Mutating a minibinder against an Aspergillus acyl-CoA binding protein

Target, acyl-CoA binding protein family member AFU_orthologue AFUA_2G11060 (possibly a single domain of it): MSVPTFTAALTASQNKEKYSAKVQELAAAINADALSSAIEAILSGGDDATVSDAEQSKALTAGFEYATELVKELKSSPGNDDKLKLYAFFKRSKNEEPAAPGAFSFEAKYKYNAWKEIKDISQQRAQALYIQKVNALLESIGTN

Starting binder, 64 residues: SLSPEAREMLRKFIEALRHMERTGKVDIEEAMKQFRFLHSMAKTEELKRELLRALIEFERRQAQ

Folding the sequences together gives this model.
Amino acid sequence: MSVPTFTAALTASQNKEKYSAKVQELAAAINADALSSAIEAILSGGDDATVSDAEQSKALTAGFEYATELVKELKSSPGNDDKLKLYAFFKRSKNEEPAAPGAFSFEAKYKYNAWKEIKDISQQRAQALYIQKVNALLESIGTN
Amino acid sequence: SLSPEAREMLRKFIEALRHMERTGKVDIEEAMKQFRFLHSMAKTEELKRELLRALIEFERRQAQ
């Protein structure tokens, strides 16, 4: 299992045992088996890896949206390198390019460059990598 | 003994401050915002000190 801590969080969310009402709401309809299978297939593949199964694709999209809310449950803020990775995977997961950075905004430049490094991976791979990063942060930082 | 990456970060920060001065549109609060972000990204205490030194010199030039 590639994302065991994330999967446990999903189970707790679906059972309404933990996390905010919003996190639980996003978790409620996720097909956990389809999600786990999609993540496993994509992470074992290359930069262009995708899943074609409709249920797996639906679960991956919902799992990604759930992860974007779940990450707010961390006890403390991730380090800057992890925040940049989350940002880059988020923008690619949404199929969005960040705005071109202005001359005086170093934060915008760092964000743009983080996205640029991974802009050519598949949208679904970015969603899986986002979930994988959230899984690692749940393990290292924990939740309340 | 800053790494090449750290020297580039510092150089770009100094260039941005000088650009504000050359355009006559000095915004000290904006300079502080950019300093805080780069300070948070800096990997070493030496780079943090160099970034602060650049900001202090910039501020001193505005007071003259």
């Amino acid at each position: 299992m590639s994302v065991p801590t994330f999967t446990a969080a999903l189970t707790a969310s679906q059972n309404k045992e933990k996390y905010s009402a919003k996190v639980q709401e996003l978790a409620a309809a996720i097909n956990a088996d389809a999600l786990s299978s999609a993540i496993e297939a994509i992470l074992s593949g290359g930069d262009d890896a995708t899943v074609s199964d409709a249920e797996q694709s639906k679960a991956l999209t919902a799992g990604f949206e759930y992860a974007t809310e779940l990450v707010k449950e961390l006890k403390s803020s991730p380090g800057n390198d992890d925040k940049l990775k989350l940002y880059a995977f988020f923008k690619r997961s949404k199929n969005e390019e960040p705005a071109a950075p202005g001359a005086f905004s170093f934060e915008a430049k760092y964000k743009y460059n983080a996205w640029k490094e991974i802009k050519d991976i598949s949208q679904q791979r970015a969603q899986a990598l986002y979930i994988q990063k959230v899984n690692a942060l749940l393990e290292s930082i924990g939740t309340n | 003994s800053l790494s090449p990456e750290a020297r580039e970060m510092l150089r770009k920060f100094i260039e941005a401050l000088r650009h504000m001065e050359r355009t006559g549109k000095v915004d000290i609060e904006e300079a502080m915002k950019q300093f805080r972000f780069l300070h948070s990204m800096a990997k070493t205490e030496e780079l943090k000190r160099e970034l602060l030194r650049a900001l202090i010199e910039f501020e001193r030039r505005q007071a003259q």

The site on the target centred on a loop, A103 to S105, and the helical residues that followed it: F106, E107, K109 and Y110. Another helical stretch contributed N80, D81 and L84. The site thus combined aromatic side chains with polar and charged ones. All structures and statements about binding here came from computation, not experiment.

In the starting model, K12, F13 and A16 of binder helix 1 lay against target F106, while A16 and H19 met target F104. On binder helix 2, Q34 hydrogen-bonded to the target backbone at F104 and F106, F37 rested on target F106, E107 and Y110, and L38 also touched F106. Further along the binder, the backbone of S40 hydrogen-bonded to target N80, M41 contacted target N80, L84 and Y110, and the loop residue K43 formed a salt bridge with target D81.

Each variant was compared with the baseline, meaning the best design up to that point. All mutations were in the binder.

1. F37→M, in helix 2, was predicted to bind far worse than the starting design. The phenylalanine had rested against target F106, E107 and Y110, and with methionine the binder could no longer be placed reliably on the target. Methionine is hydrophobic but flexible, so the result suggested that this surface needed the broad, rigid face of a ring. F37 was retained.

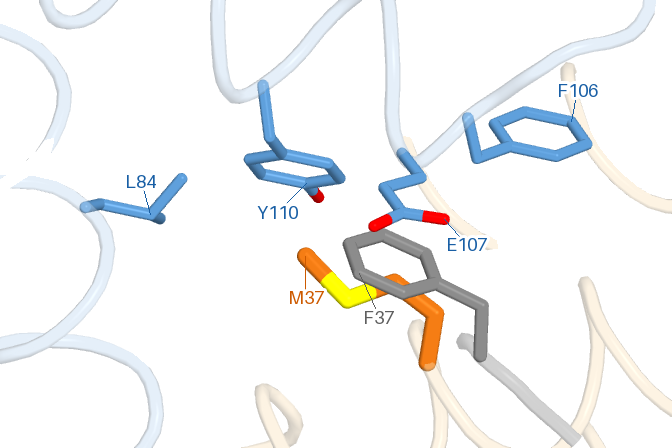
F37→M beside target L84, F106, E107 and Y110, with the old side chain in gray, the new one in orange and target residues in blue. Dashes in these pictures mark polar contacts in a single prediction; only those that persist from model to model count as bonds in the text.

2. The neighbouring mutation L38→W also gave a variant predicted to bind far worse. Leucine had sat against target F106, whereas the tryptophan model was too uncertain for its contacts to be read. The large indole may not have fitted the space beside F106. The baseline did not change.

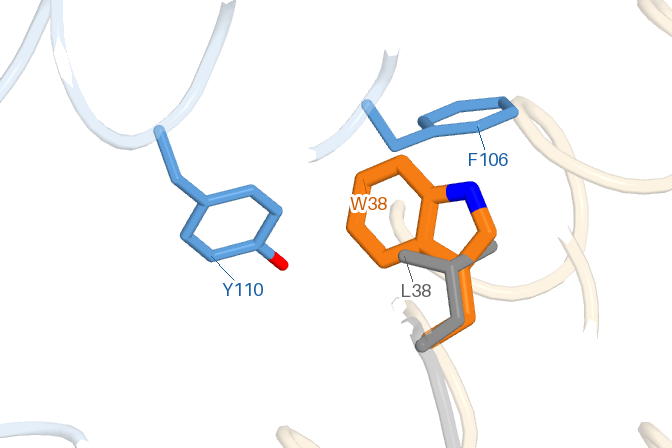
L38→W, with the variant superimposed on the earlier design's pose and target F106 and Y110 shown.

3. With L38→Q, predicted binding was again far worse. No dependable arrangement of the complex emerged once the leucine next to target F106 was replaced. Glutamine is near leucine in size but ends in a polar amide, which is costly to bury. Taken with the tryptophan result, this implied that position 38 needed both nonpolar character and moderate size, and leucine stayed.

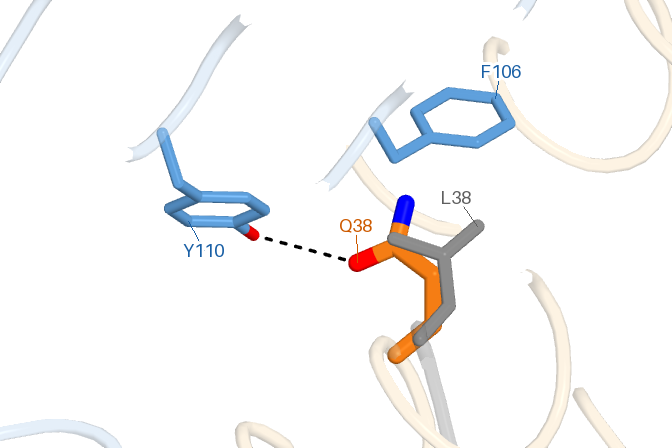
L38→Q, shown with target F106 and Y110.

4. A16→Q, in helix 1, was predicted to bind worse and was dropped. Alanine had touched both target F104 and F106, but glutamine kept only the contact with F106. A polar amide was probably a poor partner for these phenyl rings.

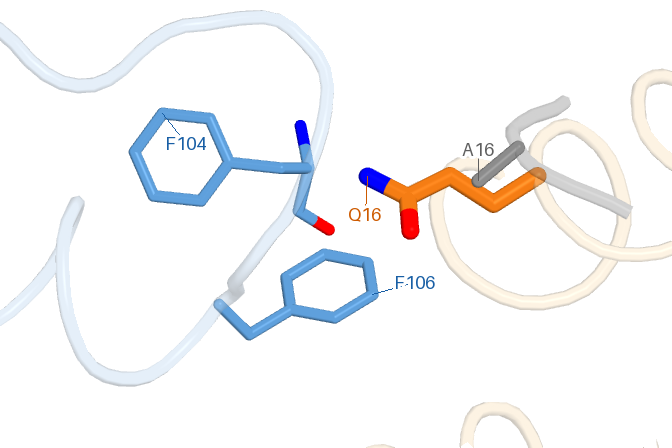
A16→Q next to target F104 and F106.

5. F37→L left the binder predicted to bind far worse. In place of the ring's contacts with target F106, E107 and Y110, there was no trustworthy binding mode to examine. Leucine and methionine had now both failed to stand in for phenylalanine, which strengthened the inference that hydrophobicity alone was insufficient here. The starting design remained the baseline.

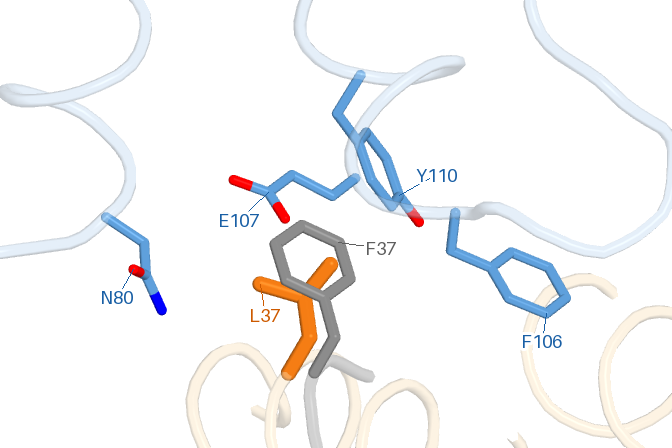
F37→L among target N80, F106, E107 and Y110.

6. The A16→M variant was predicted to bind better and became the baseline. Like alanine, methionine contacted target F104 and F106. Elsewhere, binder E15 came against target F104, and binder Q34 lost its contact with target S105. The longer nonpolar chain plausibly filled the space by the rings more completely. Since methionine and glutamine are similar in length, the earlier loss with glutamine looked more like a matter of polarity than of crowding.

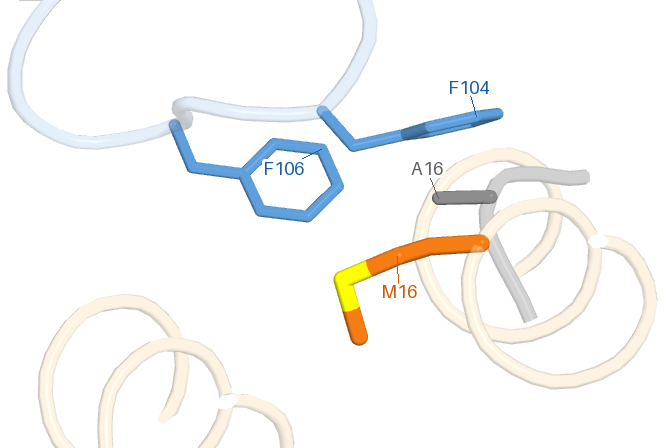
A16→M next to target F104 and F106.

7. F13→Y, in helix 1, left predicted binding about the same. In the new baseline F13 only grazed target F106, and tyrosine did likewise. The added hydroxyl apparently found nothing useful to do at the interface, and the mutation was not carried forward.

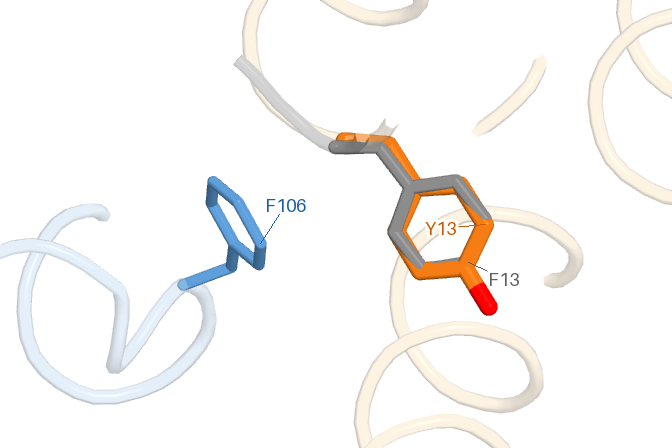
F13→Y, shown with target F106.

8. S40→L, near the end of helix 2, was predicted to bind worse. In the baseline, serine hydrogen-bonded to target N80 through both its backbone and its side chain. Leucine lost those bonds and merely brushed N80. It has no hydroxyl, and its bulk may also have held the backbone away, so this polar part of the site seemed to suit a small polar residue. Serine was kept.

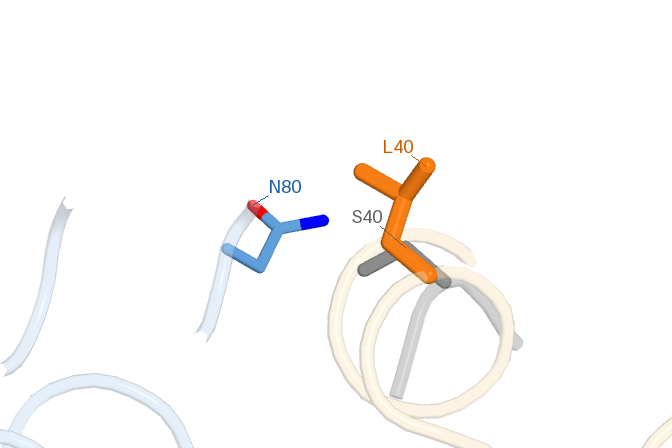
S40→L beside target N80.

9. For T23→S, in helix 1, predicted binding was essentially unchanged. Neither threonine nor serine made a lasting contact with the target, so removing a methyl group probably had little bearing on the interface. The baseline kept T23.

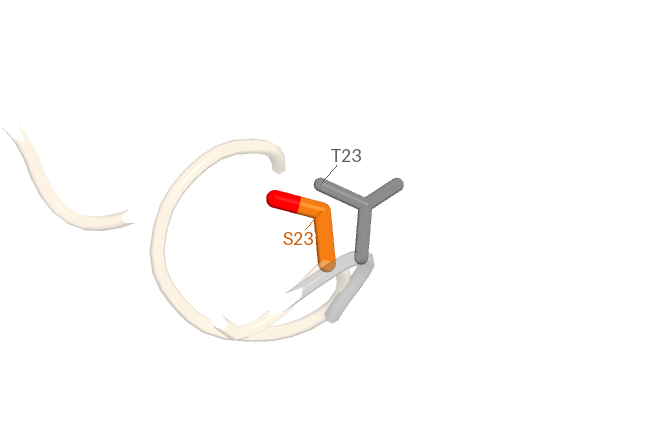
T23→S, with no target residue near enough to be drawn.

10. E30→F, in helix 2, produced a variant predicted to bind better. The glutamate had made no persistent contact with the target, but phenylalanine reached target F104, joining the helix 1 residues already around that ring. The gain likely came from covering more of its hydrophobic surface from a previously unused position. The baseline now carried M16 and F30.

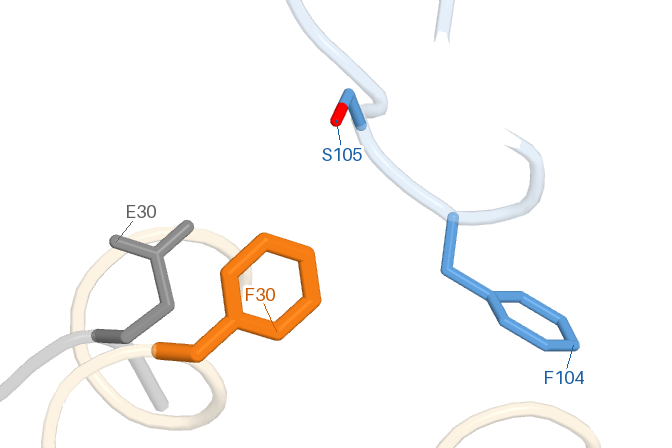
E30→F, shown with target F104 and S105.

11. K12→E, in helix 1, was predicted to bind about as well as the baseline. Lysine had leaned on target F106 while holding its positive charge near target K109. Glutamate preserved the F106 contact and replaced the like-charge pairing with a salt bridge. This looked favourable, but salt bridges near solvent often yield little because both partners must give up some water, which may have been the case here. The mutation was not adopted at this step.

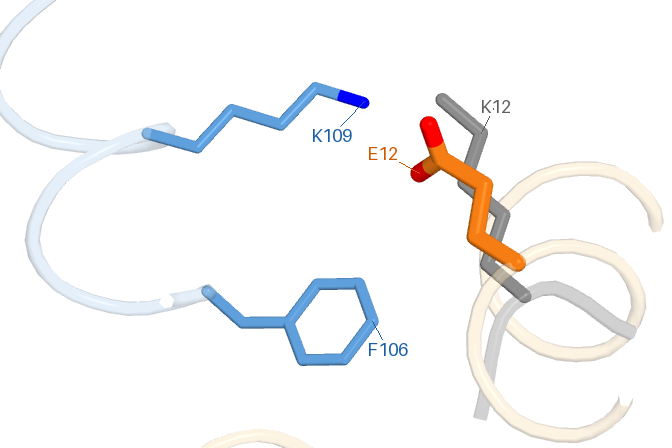
K12→E beside target F106 and K109.

12. K12→E, E15→A and L17→F in helix 1, combined with E50→R in helix 3, gave a variant predicted to bind better. E12 again touched target F106 and paired with target K109. A15 only skimmed target F104, where glutamate had made fuller contact, and binder M16 lost its contact with target F106. Positions 17 and 50 had no consistent contact with the target before or after. The contacts therefore did not explain the gain. Effects on the binder's own helices or overall charge were possible, but no single mutation could be credited, and K12→E alone had been neutral. All four entered the baseline.

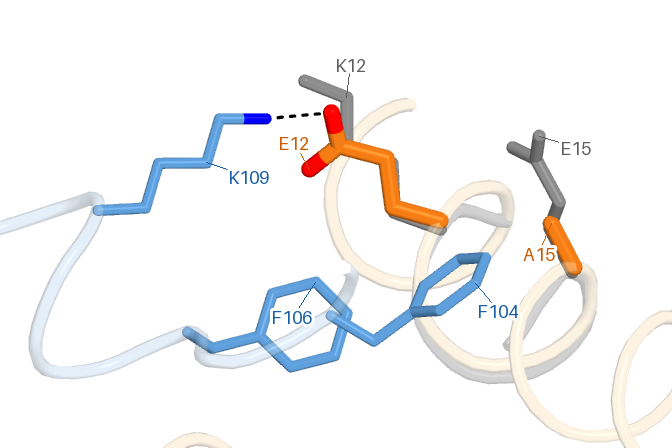
K12→E and E15→A, shown with target F104, F106 and K109.

13. A15→R made no appreciable difference to predicted binding. Arginine lay against target F104, which alanine had hardly reached, but the salt bridge between binder E12 and target K109 disappeared. The changes may have offset each other, or neither may have mattered much. A15 stayed in the baseline.

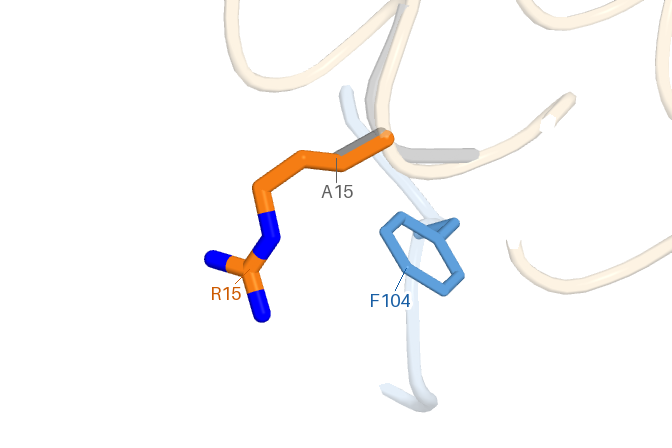
A15→R next to target F104.

14. The F13→M variant was predicted to bind on a par with the baseline and was not kept. Methionine, like phenylalanine, made only glancing contact with target F106, although binder M16 regained its contact with that ring. With tyrosine also tolerated, position 13 appeared undemanding among large, mostly nonpolar side chains. The same substitution had been very costly at position 37, where the ring lay more fully against the target.

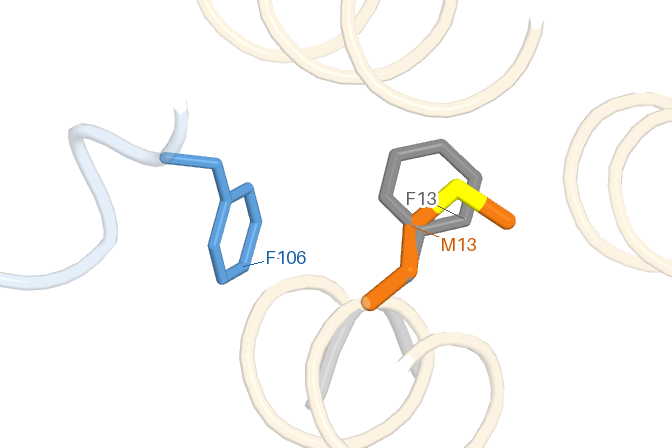
F13→M, shown with target F106.

15. E12→K, A15→R and H19→Y in helix 1, combined with F37→Y in helix 2, gave a variant predicted to bind far worse. K12 still touched target F106 but traded the salt bridge with target K109 for a like-charge pairing. R15 made only slight contact with target F104, Y19 lay on F104 as histidine had, and Y37 kept the contacts with target F106, E107 and Y110. Such modest changes did not account for so large a drop. Because single swaps at positions 12 and 15 had been neutral and position 37 had been sensitive, the new hydroxyl on Y37 was a reasonable suspect. However, neither F37→Y nor H19→Y was tested alone, so the cause remained open. None of the four was kept.

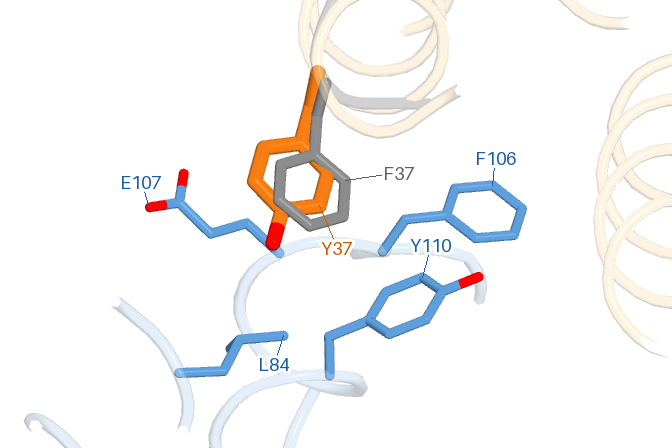
F37→Y among target L84, F106, E107 and Y110.

16. With Q34→A, in helix 2, the binder was predicted to bind worse. Glutamine had both rested against target F106 and hydrogen-bonded to its backbone. Alanine retained the contact but could not form the bond, which was the likely source of the loss. Unlike the glutamines tried at positions 16 and 38, this one had a clear polar partner, and it was retained.

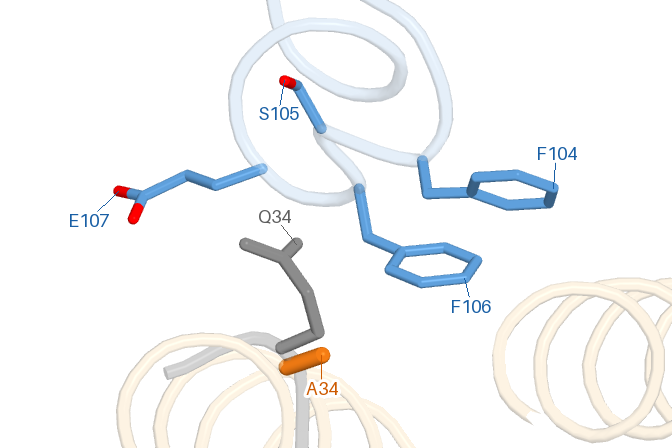
Q34→A, shown with target F104, S105, F106 and E107.

The best design overall was variant 12, which carried K12→E, E15→A, A16→M, L17→F, E30→F and E50→R. It was predicted to bind far better than the starting design, and its interface was modelled with confidence.

Final binder: SLSPEAREMLREFIAMFRHMERTGKVDIEFAMKQFRFLHSMAKTEELKRRLLRALIEFERRQAQ

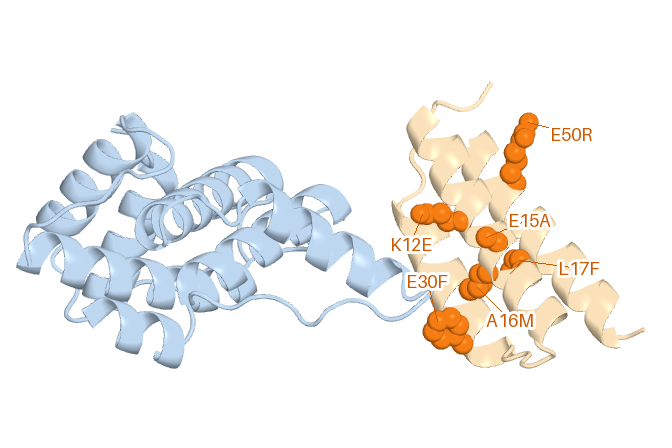
The whole final complex, with the target in pale blue, the binder in pale orange and the side chains that differ from the start as orange spheres.

Against this target, the predictions favoured a binder that surrounded target F104, F106 and Y110 with well-fitted nonpolar side chains. The most sensitive binder positions were in helix 2: phenylalanine at 37, against target F106, E107 and Y110, and leucine at 38, against F106. The gains traceable to single mutations both lay around target F104, where methionine at 16 and phenylalanine at 30 joined binder H19.

Around that core, the predictions favoured polar residues with specific partners: glutamine at 34 for the target backbone at F106, and serine at 40 for target N80. Binder M41, against target N80 and Y110, and binder K43, paired with target D81, remained in the interface but were never varied. Glutamate at 12 complemented target K109 without a predicted benefit on its own, and binder positions 13, 15 and 23 tolerated the single substitutions tried.

The changes to avoid, by these predictions, were an aliphatic replacement for the ring at 37, a much larger or polar residue at 38, a polar amide at 16, and the loss of hydrogen bonding at 34 or 40. Tyrosines at 19 and 37 called for caution, having appeared only together in a variant predicted to bind far worse.